The target is immunity protein 8 from Jiangella, or possibly one domain of it. The site considered here runs along an exposed edge of its beta sheet and extends into the neighbouring loops. The binder is a 92-residue minibinder.

Target sequence: MTTISDGTTTLTPLLVVGWNTTRETRTRVHVLIGRTDPDVTIRPAALRSGQLTLLVSDAPACDEMETLHASGVILTMADDDVDVADMAYVVSGPLTRELDPQTLTRWLLRFDFAEVIP

Starting binder sequence: SSYVEIPMEVSVDGNDVIFKLDIDGDYFEVTFDDYDFEADDNEDVDLEVEYDSDDYEVYVDGDYIIIDFPDEDVSFVYIVSGNNIFMFIHFN

The two are predicted to dock like this:
């Protein structure tokens, strides 16, 4: 389960959807050649940047999540199962909220992020 | 750092999670159909790929789902864990 915290407040989105573009030509991703070495990694060596989309359960949850991200502090994303999901980041652009038209109750919070070393 | 940002549209429509990308005029759409963000693993992930050919391969390796497009020299790497879907684009 992925959570987001500023060290005082911890919030849990329904879903985190993120994306990062890595243009690292020396990354050893060899899926096509039937790799047998578990040391092959696709995790970028440099800090991540990209876009996050957070699904939250209702408008009050979206208000809390937006307030947390608008505070201008370093945030910690943590997942207790997947280490690669763990990062410290800052919001690097505007926050946008959007109502999910399928449910009419859930909200999406979108923003650009930059990973930092805390 | 030499990161290149590629335009991507992510939409969530109920439990469908849709990634739309345009890389140098080539269109890619990857859909996680009826995604169960309360599930503990990705063994039952229903993934759809829309691409102008069938020349791509999908691999699952633990929490990773890798979609390789050899004609484009690109791989889409998804890290999927319950309520988290994180995507990387790897240029080969």

All structures and outcomes below are predictions from a structural model, and none has been verified by measurement. In the starting model, the binder's eighth strand pairs with the target backbone at Val16, Gly18 and Asn20, while its first strand lies across target Val17, Trp19, Leu55 and Leu108. Each design makes substitutions in the current lead, which at first is the starting binder.

The Val12Arg + Phe88Leu variant is predicted to bind far less avidly than the current lead. The model finds no reliable pose, so only the old contacts can guide us. Binder Val12 sits against target Leu55 and Leu108, and binder Phe88 against target Asn20, Pro44 and Arg48. A long, charged arginine is plausibly a poor fit between leucines, although the paired change prevents a firm assignment.

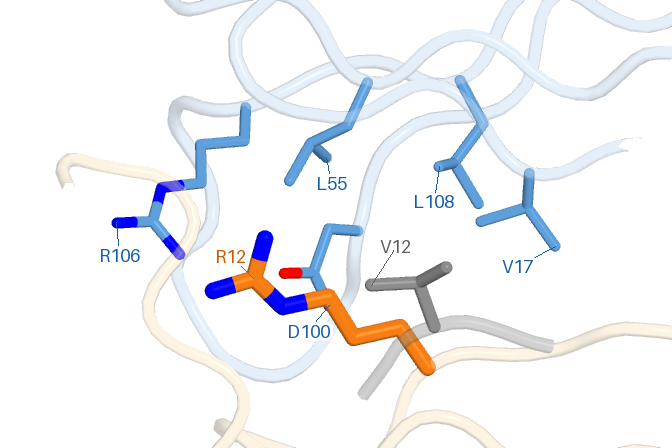
Val12Arg laid onto the earlier design's pose near target Leu55 and Leu108, with the old side chain gray, the new one orange and target residues blue. These views use one predicted model apiece and draw its polar contacts as dashes; the text counts only contacts that most of the models share.

Predicted binding after Tyr3Ser + Phe88Gln is about the same. Serine gives up the loop tyrosine's contacts with target Thr22 and Ala46. Glutamine trades the phenylalanine's packing for a hydrogen bond to the backbone of target Ile42. Neither aromatic ring seems indispensable, which makes Val12Arg the likelier cause of the previous loss.

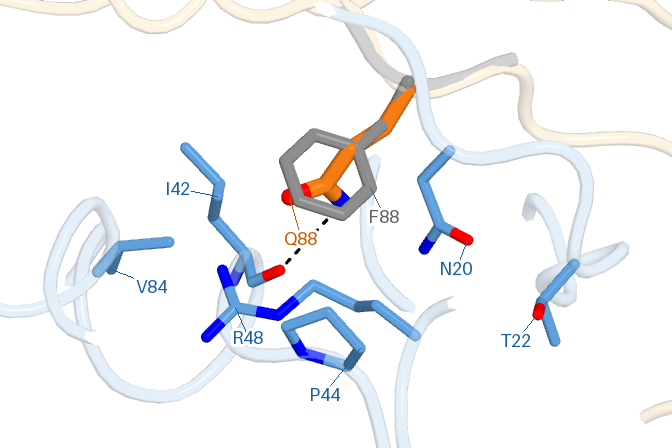
Phe88Gln near target Asn20, Ile42, Pro44 and Arg48.

In the Ser11Tyr + Phe37Leu variant, the binder's modelled hold on the target is much weaker. Ser11 only grazes target Arg110, and tyrosine finds no lasting partner. In a binder loop, Phe37 covers target Leu14 and Leu15, whereas leucine reaches only Leu15. The pose also shifts, drawing binder Phe88 away from target Pro44 and Arg48. Either substitution could be responsible.

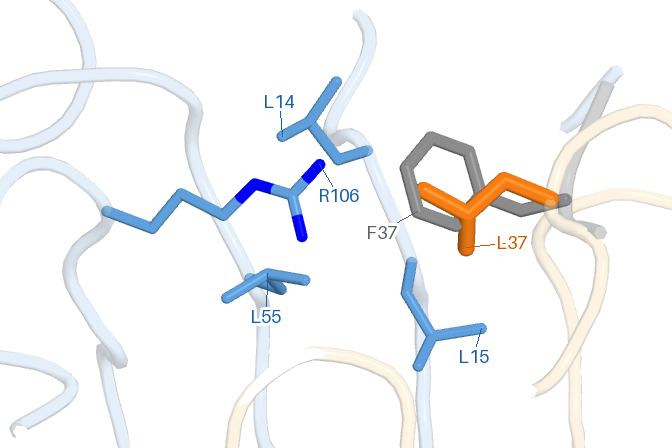
Phe37Leu beside target Leu14, Leu15 and Leu55.

The Tyr35Arg + Asn83His variant is expected to be severely impaired in binding. No dependable pose emerges. In the lead, binder Tyr35 rests on target Leu15. Binder Asn83, in the loop entering the eighth strand, nestles against target Met1 and Thr2 and hydrogen-bonds to the backbone of Thr2 and Pro13. A charge beside the leucine or a ring in place of that small amide could each be disruptive.

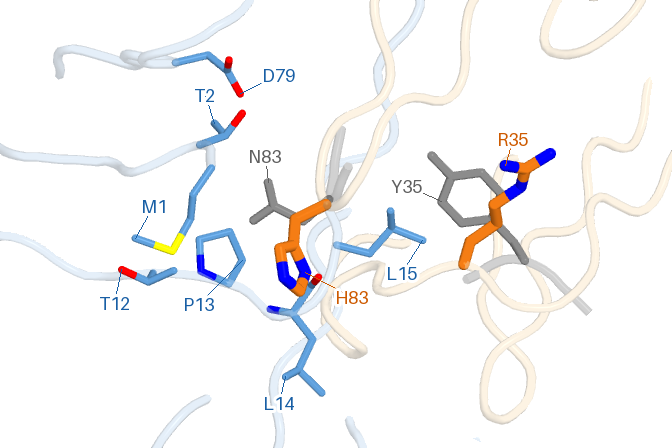
Asn83His + Tyr35Arg laid onto the earlier design's pose, near target Met1, Thr2, Pro13 and Leu15.

The Ile6Ala + Phe37Val variant is predicted to bind less avidly than the current lead. Both side chains shrink: alanine loses the isoleucine's contact with target Trp19, and valine keeps target Leu15 but loses Leu14. Hydrogen bonds from binder Gly14 and Asn15 to target Asp100 and Arg106 also disappear, so the loss may extend beyond local packing.

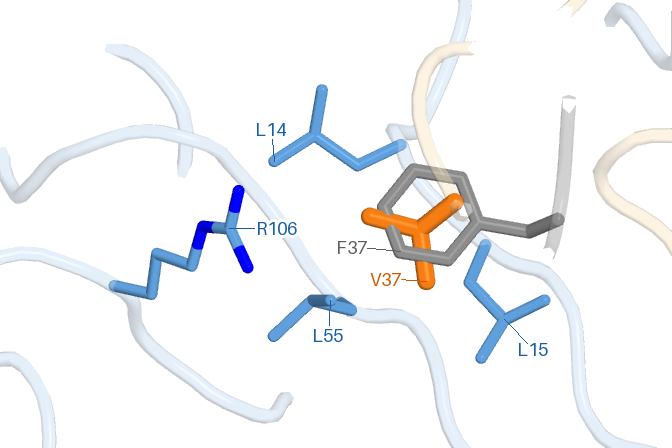
Phe37Val beside target Leu14, Leu15 and Arg106.

Computed binding after Ile6Val + Asn84Leu is stronger, and this design becomes the current lead. Valine, like alanine, makes no steady target contact, although binder Val10 now touches target Trp19. At the start of the eighth strand, Asn84 hydrogen-bonded to target Thr2 and lay against Val16. Leucine gives up the bond and keeps the Val16 contact. A nonpolar side chain probably suits that neighbour better, though its contribution is not isolated.

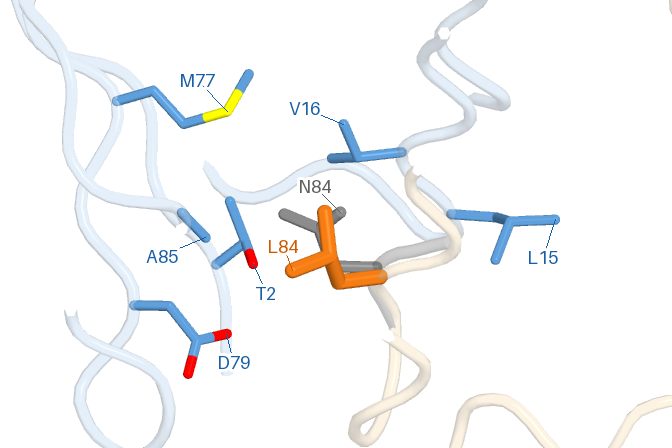
Asn84Leu among target Thr2, Val16, Met77 and Ala85.

In the Met8Ile + Asp63Ile variant, the predicted hold on the target is essentially unchanged. Ile8, in the first strand, meets target Trp19 as methionine did, and Ile63, in a loop, meets target Val82 as aspartate did. Removing the charge at binder position 63 is apparently not enough to help, and neither substitution is kept.

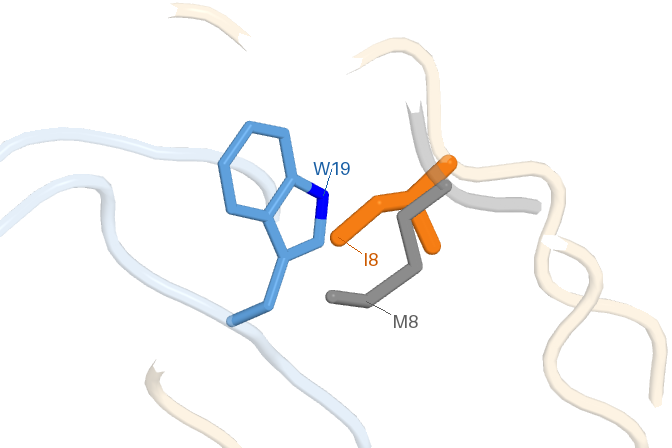
Met8Ile beside target Trp19.

In terms of computed binding, the Phe37Asp + Phe91Tyr variant is on a par with the lead. Tyr91 preserves the contact with target Arg23. Aspartate abandons the phenylalanine's packing on target Leu14, Leu15 and Leu55, merely brushing Leu14. Nearby, binder Gly14 switches its backbone hydrogen bond from target Asp100 to Arg106, and binder Asp13 moves away from the like charge of Asp100. These adjustments may compensate, but lost packing at position 37 cannot by itself explain the earlier setbacks.

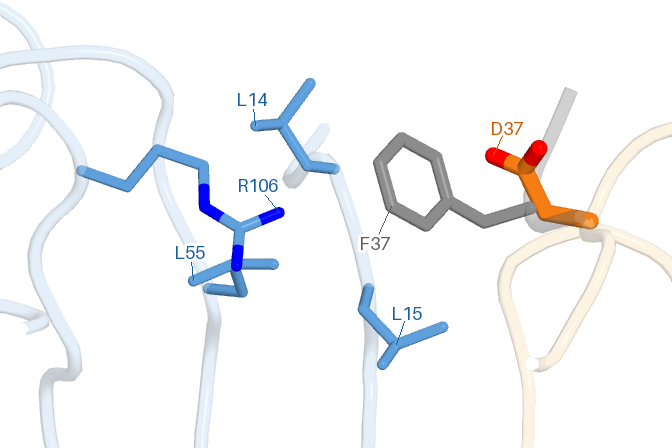
Phe37Asp near target Leu14, Leu15, Leu55 and Arg106.

The Asp63Tyr + Phe86Leu variant is predicted to bind more avidly, and it replaces the current lead. Tyr63 keeps the contact with target Val82, lies against Asp81 and hydrogen-bonds to that residue's backbone. Tyrosine thus offers both a broad surface and a polar tip, where isoleucine offered only nonpolar bulk. In the eighth strand, Leu86 stays on target Gly18 but exchanges Trp19 and Phe113 for Ala85. Binder Leu84 also gains target Val82, and binder His90 gains target His30. The benefit belongs to the pair of substitutions.

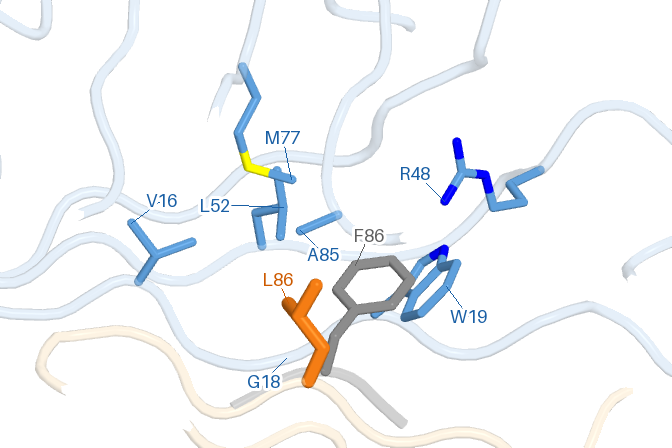
Phe86Leu among target Gly18, Trp19 and Ala85.

Modelled binding after Ile79Val + His90Glu is weaker. In the seventh strand, valine still touches target Val84, though with a smaller side chain. Near the end of the eighth, glutamate lies against target Val29 instead of His30. Placing a carboxylate by a valine may be costly, as may trimming position 79.

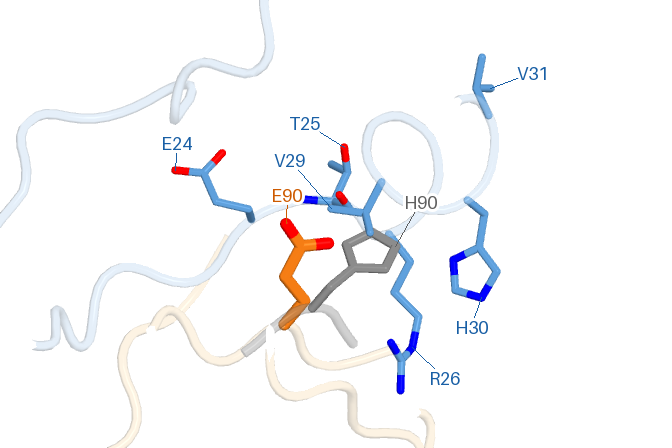
His90Glu near target Val29 and His30.

In the Pro7Ser + Tyr59Glu variant, the expected hold on the target is about the same. Neither proline nor serine steadily contacts the target. Glutamate loses the packing that Tyr59, in the fifth strand, made on target Ile33, and binder Tyr64 leaves target Ile42. These contacts appear to contribute little, but the lead is retained.

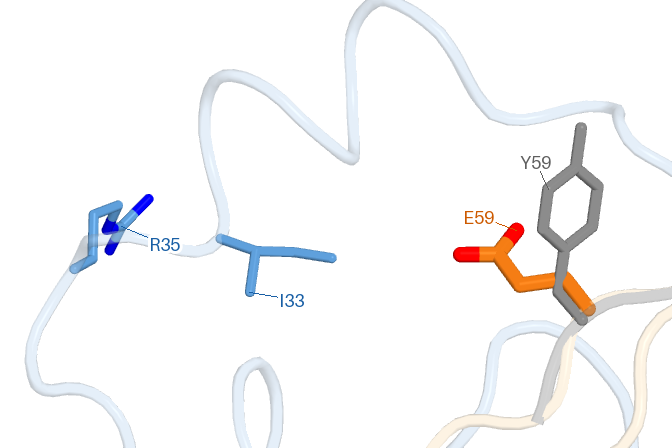
Tyr59Glu near target Ile33 and Arg35.

The Leu84Gln + Phe91His variant is strongly impaired in predicted binding. Glutamine restores a hydrogen bond to target Thr2 but forfeits the leucine's packing on Thr2, Val16 and Val82. Histidine leaves target Arg23 and only skims Glu24. The result agrees with a preference for nonpolar packing at binder position 84, although the lost Arg23 contact may share the blame.

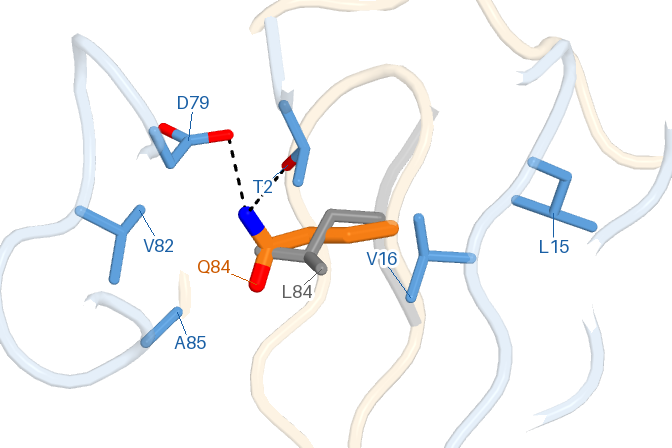
Leu84Gln among target Thr2, Val16 and Val82.

The Ile79Val + Met87Leu variant is expected to bind less avidly than the current lead. Val79 touches target Val82 as well as Val84. Leu87, in the paired strand, keeps the backbone hydrogen bond to target Gly18, adds one to Asn20 and leans on Trp19. These gains do not explain the decline. Ile79Val has now appeared in two designs with weaker predictions, which casts suspicion on it without isolating it.

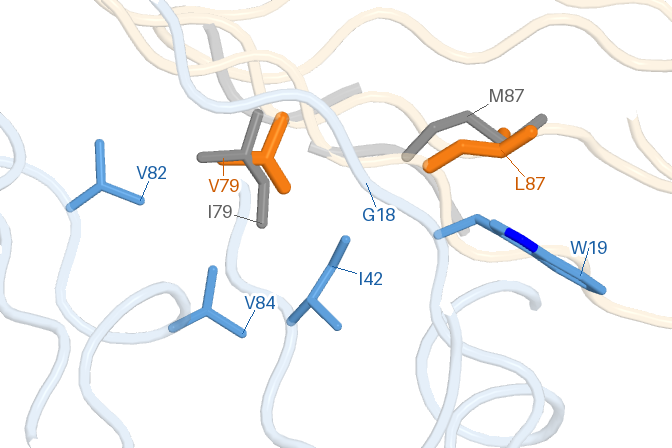
Met87Leu + Ile79Val near target Gly18, Trp19, Val82 and Val84.

Predicted binding after Phe37Leu + Asn83Lys is much weaker. Leu37 holds target Leu15 and Leu55 but again misses Leu14. Lys83 keeps the backbone pairing with target Val16, yet loses the asparagine's packing on Met1 and Thr2 and its hydrogen bonds to Thr2 and Pro13. Lysine is probably too long for this niche, though Phe37Leu also featured in an earlier large loss.

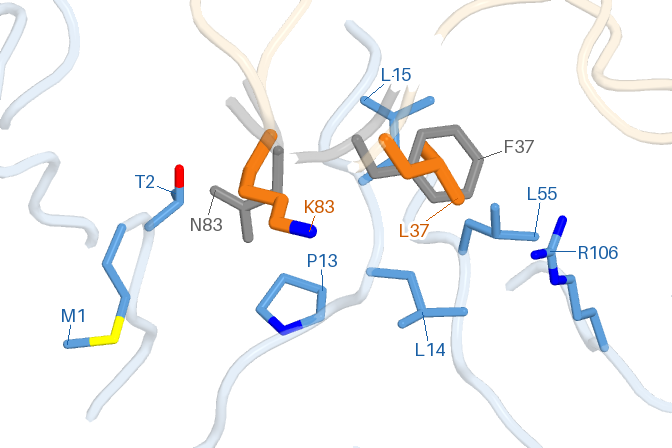
Asn83Lys + Phe37Leu near target Met1, Thr2, Pro13 and Leu14.

In the Glu5Asp + Asp61Asn variant, the computed hold on the target is effectively unchanged. Both positions are peripheral: Asp5 just reaches target Thr21, where glutamate had no steady partner, and Asn61 grazes target Pro38 much as aspartate did. Binder His90 loses target His30 here too, so that contact is unlikely to be decisive. Neither substitution is kept.

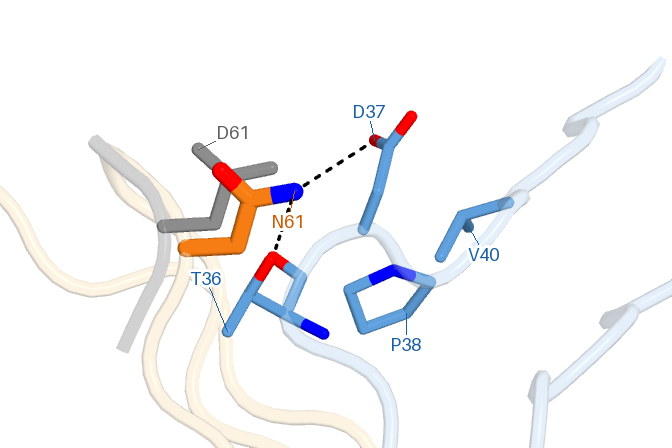
Asp61Asn near target Pro38 and Val40.

The model rates the Tyr63Val + Leu84Val variant as impaired in binding. Val63 loses the tyrosine's hydrogen bond and packing at target Asp81 and Val82. Val84 retains target Val16 but falls short of Thr2 and Val82. Both binder positions therefore let go of Val82, suggesting that nonpolar character needs sufficient reach to be useful.

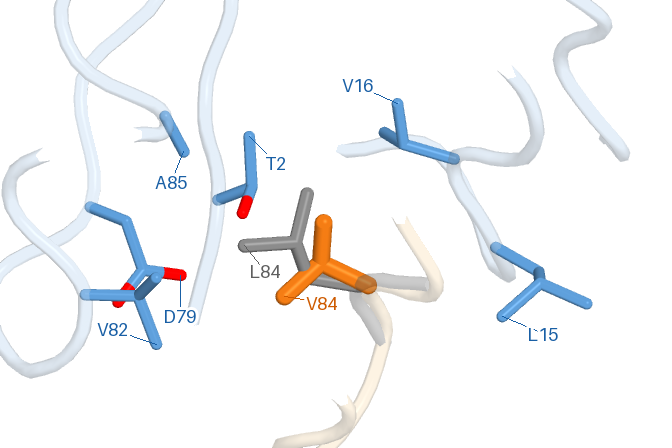
Leu84Val among target Thr2, Val16 and Val82.

The Val4Tyr + Met87His variant is predicted to bind less avidly than the current lead. In the N-terminal loop, tyrosine settles on target Arg23, which valine hardly reached. His87 keeps the backbone bond to target Gly18 and adds contact with Trp19, while binder Phe37 loses target Leu14. The contacts offer no clear explanation, but as with Met87Leu, touching Trp19 does not ensure a gain.

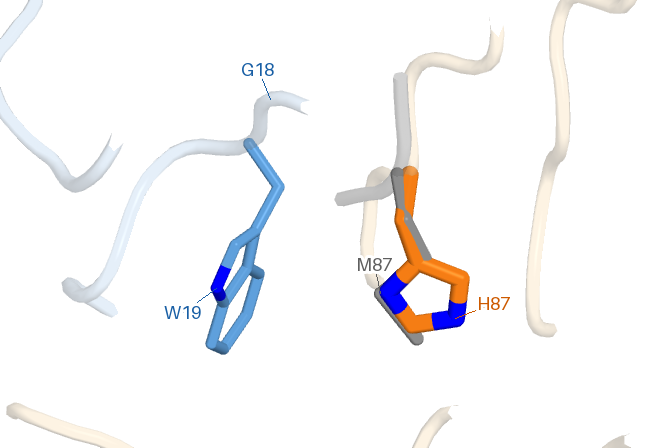
Met87His beside target Gly18 and Trp19.

Modelled binding after Asn83Gln + Leu84Phe is much weaker. Glutamine reproduces the asparagine's contacts. Phenylalanine keeps target Val16 and Val82, and trades Thr2 for Asp79 and Ala85. Meanwhile, binder Ile85 loses target Leu15 and binder Phe37 loses target Leu14. Enlarging adjacent residues may crowd the entrance to the paired strand and pry its neighbours loose.

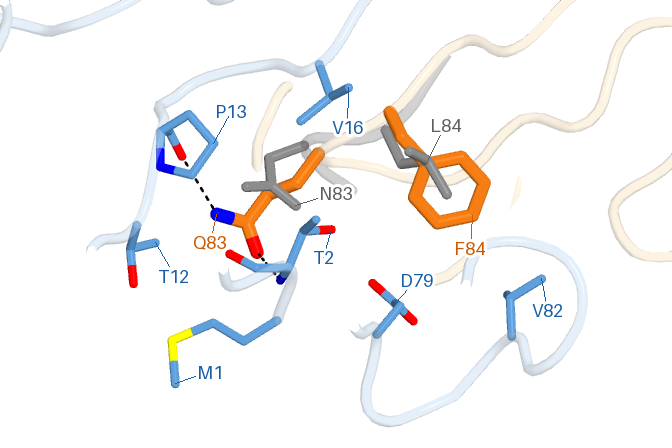
Asn83Gln + Leu84Phe among target Thr2, Pro13, Val16 and Val82.

The best design overall carries Ile6Val + Asp63Tyr + Asn84Leu + Phe86Leu. Its interface is modelled with confidence, and it is predicted to bind far better than the starting binder.

Final binder sequence: SSYVEVPMEVSVDGNDVIFKLDIDGDYFEVTFDDYDFEADDNEDVDLEVEYDSDDYEVYVDGYYIIIDFPDEDVSFVYIVSGNLILMFIHFN

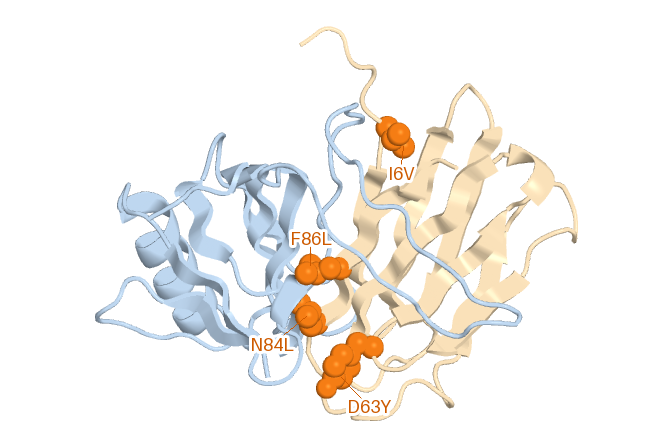
The final complex, with the target pale blue, the binder pale orange and the side chains that differ from the start as orange spheres.

For this target, the predictions favor a binder whose residues 83 to 87 pair with the backbone at target Val16 and Gly18, with closely fitted side chains at the start of that stretch. They favor asparagine at binder position 83, bonding to the target backbone at Thr2 and Pro13, and leucine at 84, spanning target Thr2, Val16 and Val82. Tyrosine at 63, reaching target Asp81 and Val82, and leucine at 86, against target Gly18 and Ala85, are favored together.

The predictions also support keeping a small nonpolar residue at binder position 12, against target Leu55 and Leu108, and retaining Tyr35, Ile79 and Met87. Phenylalanine is a reasonable choice at 37, although aspartate is tolerated in one pairing. Binder positions 5, 7, 59 and 61 appear more forgiving. The changes to avoid are arginine against the target's leucines, larger residues at 83, and polar, shorter or bulkier replacements for Leu84. Because every substitution was made alongside another, each of these preferences remains an inference.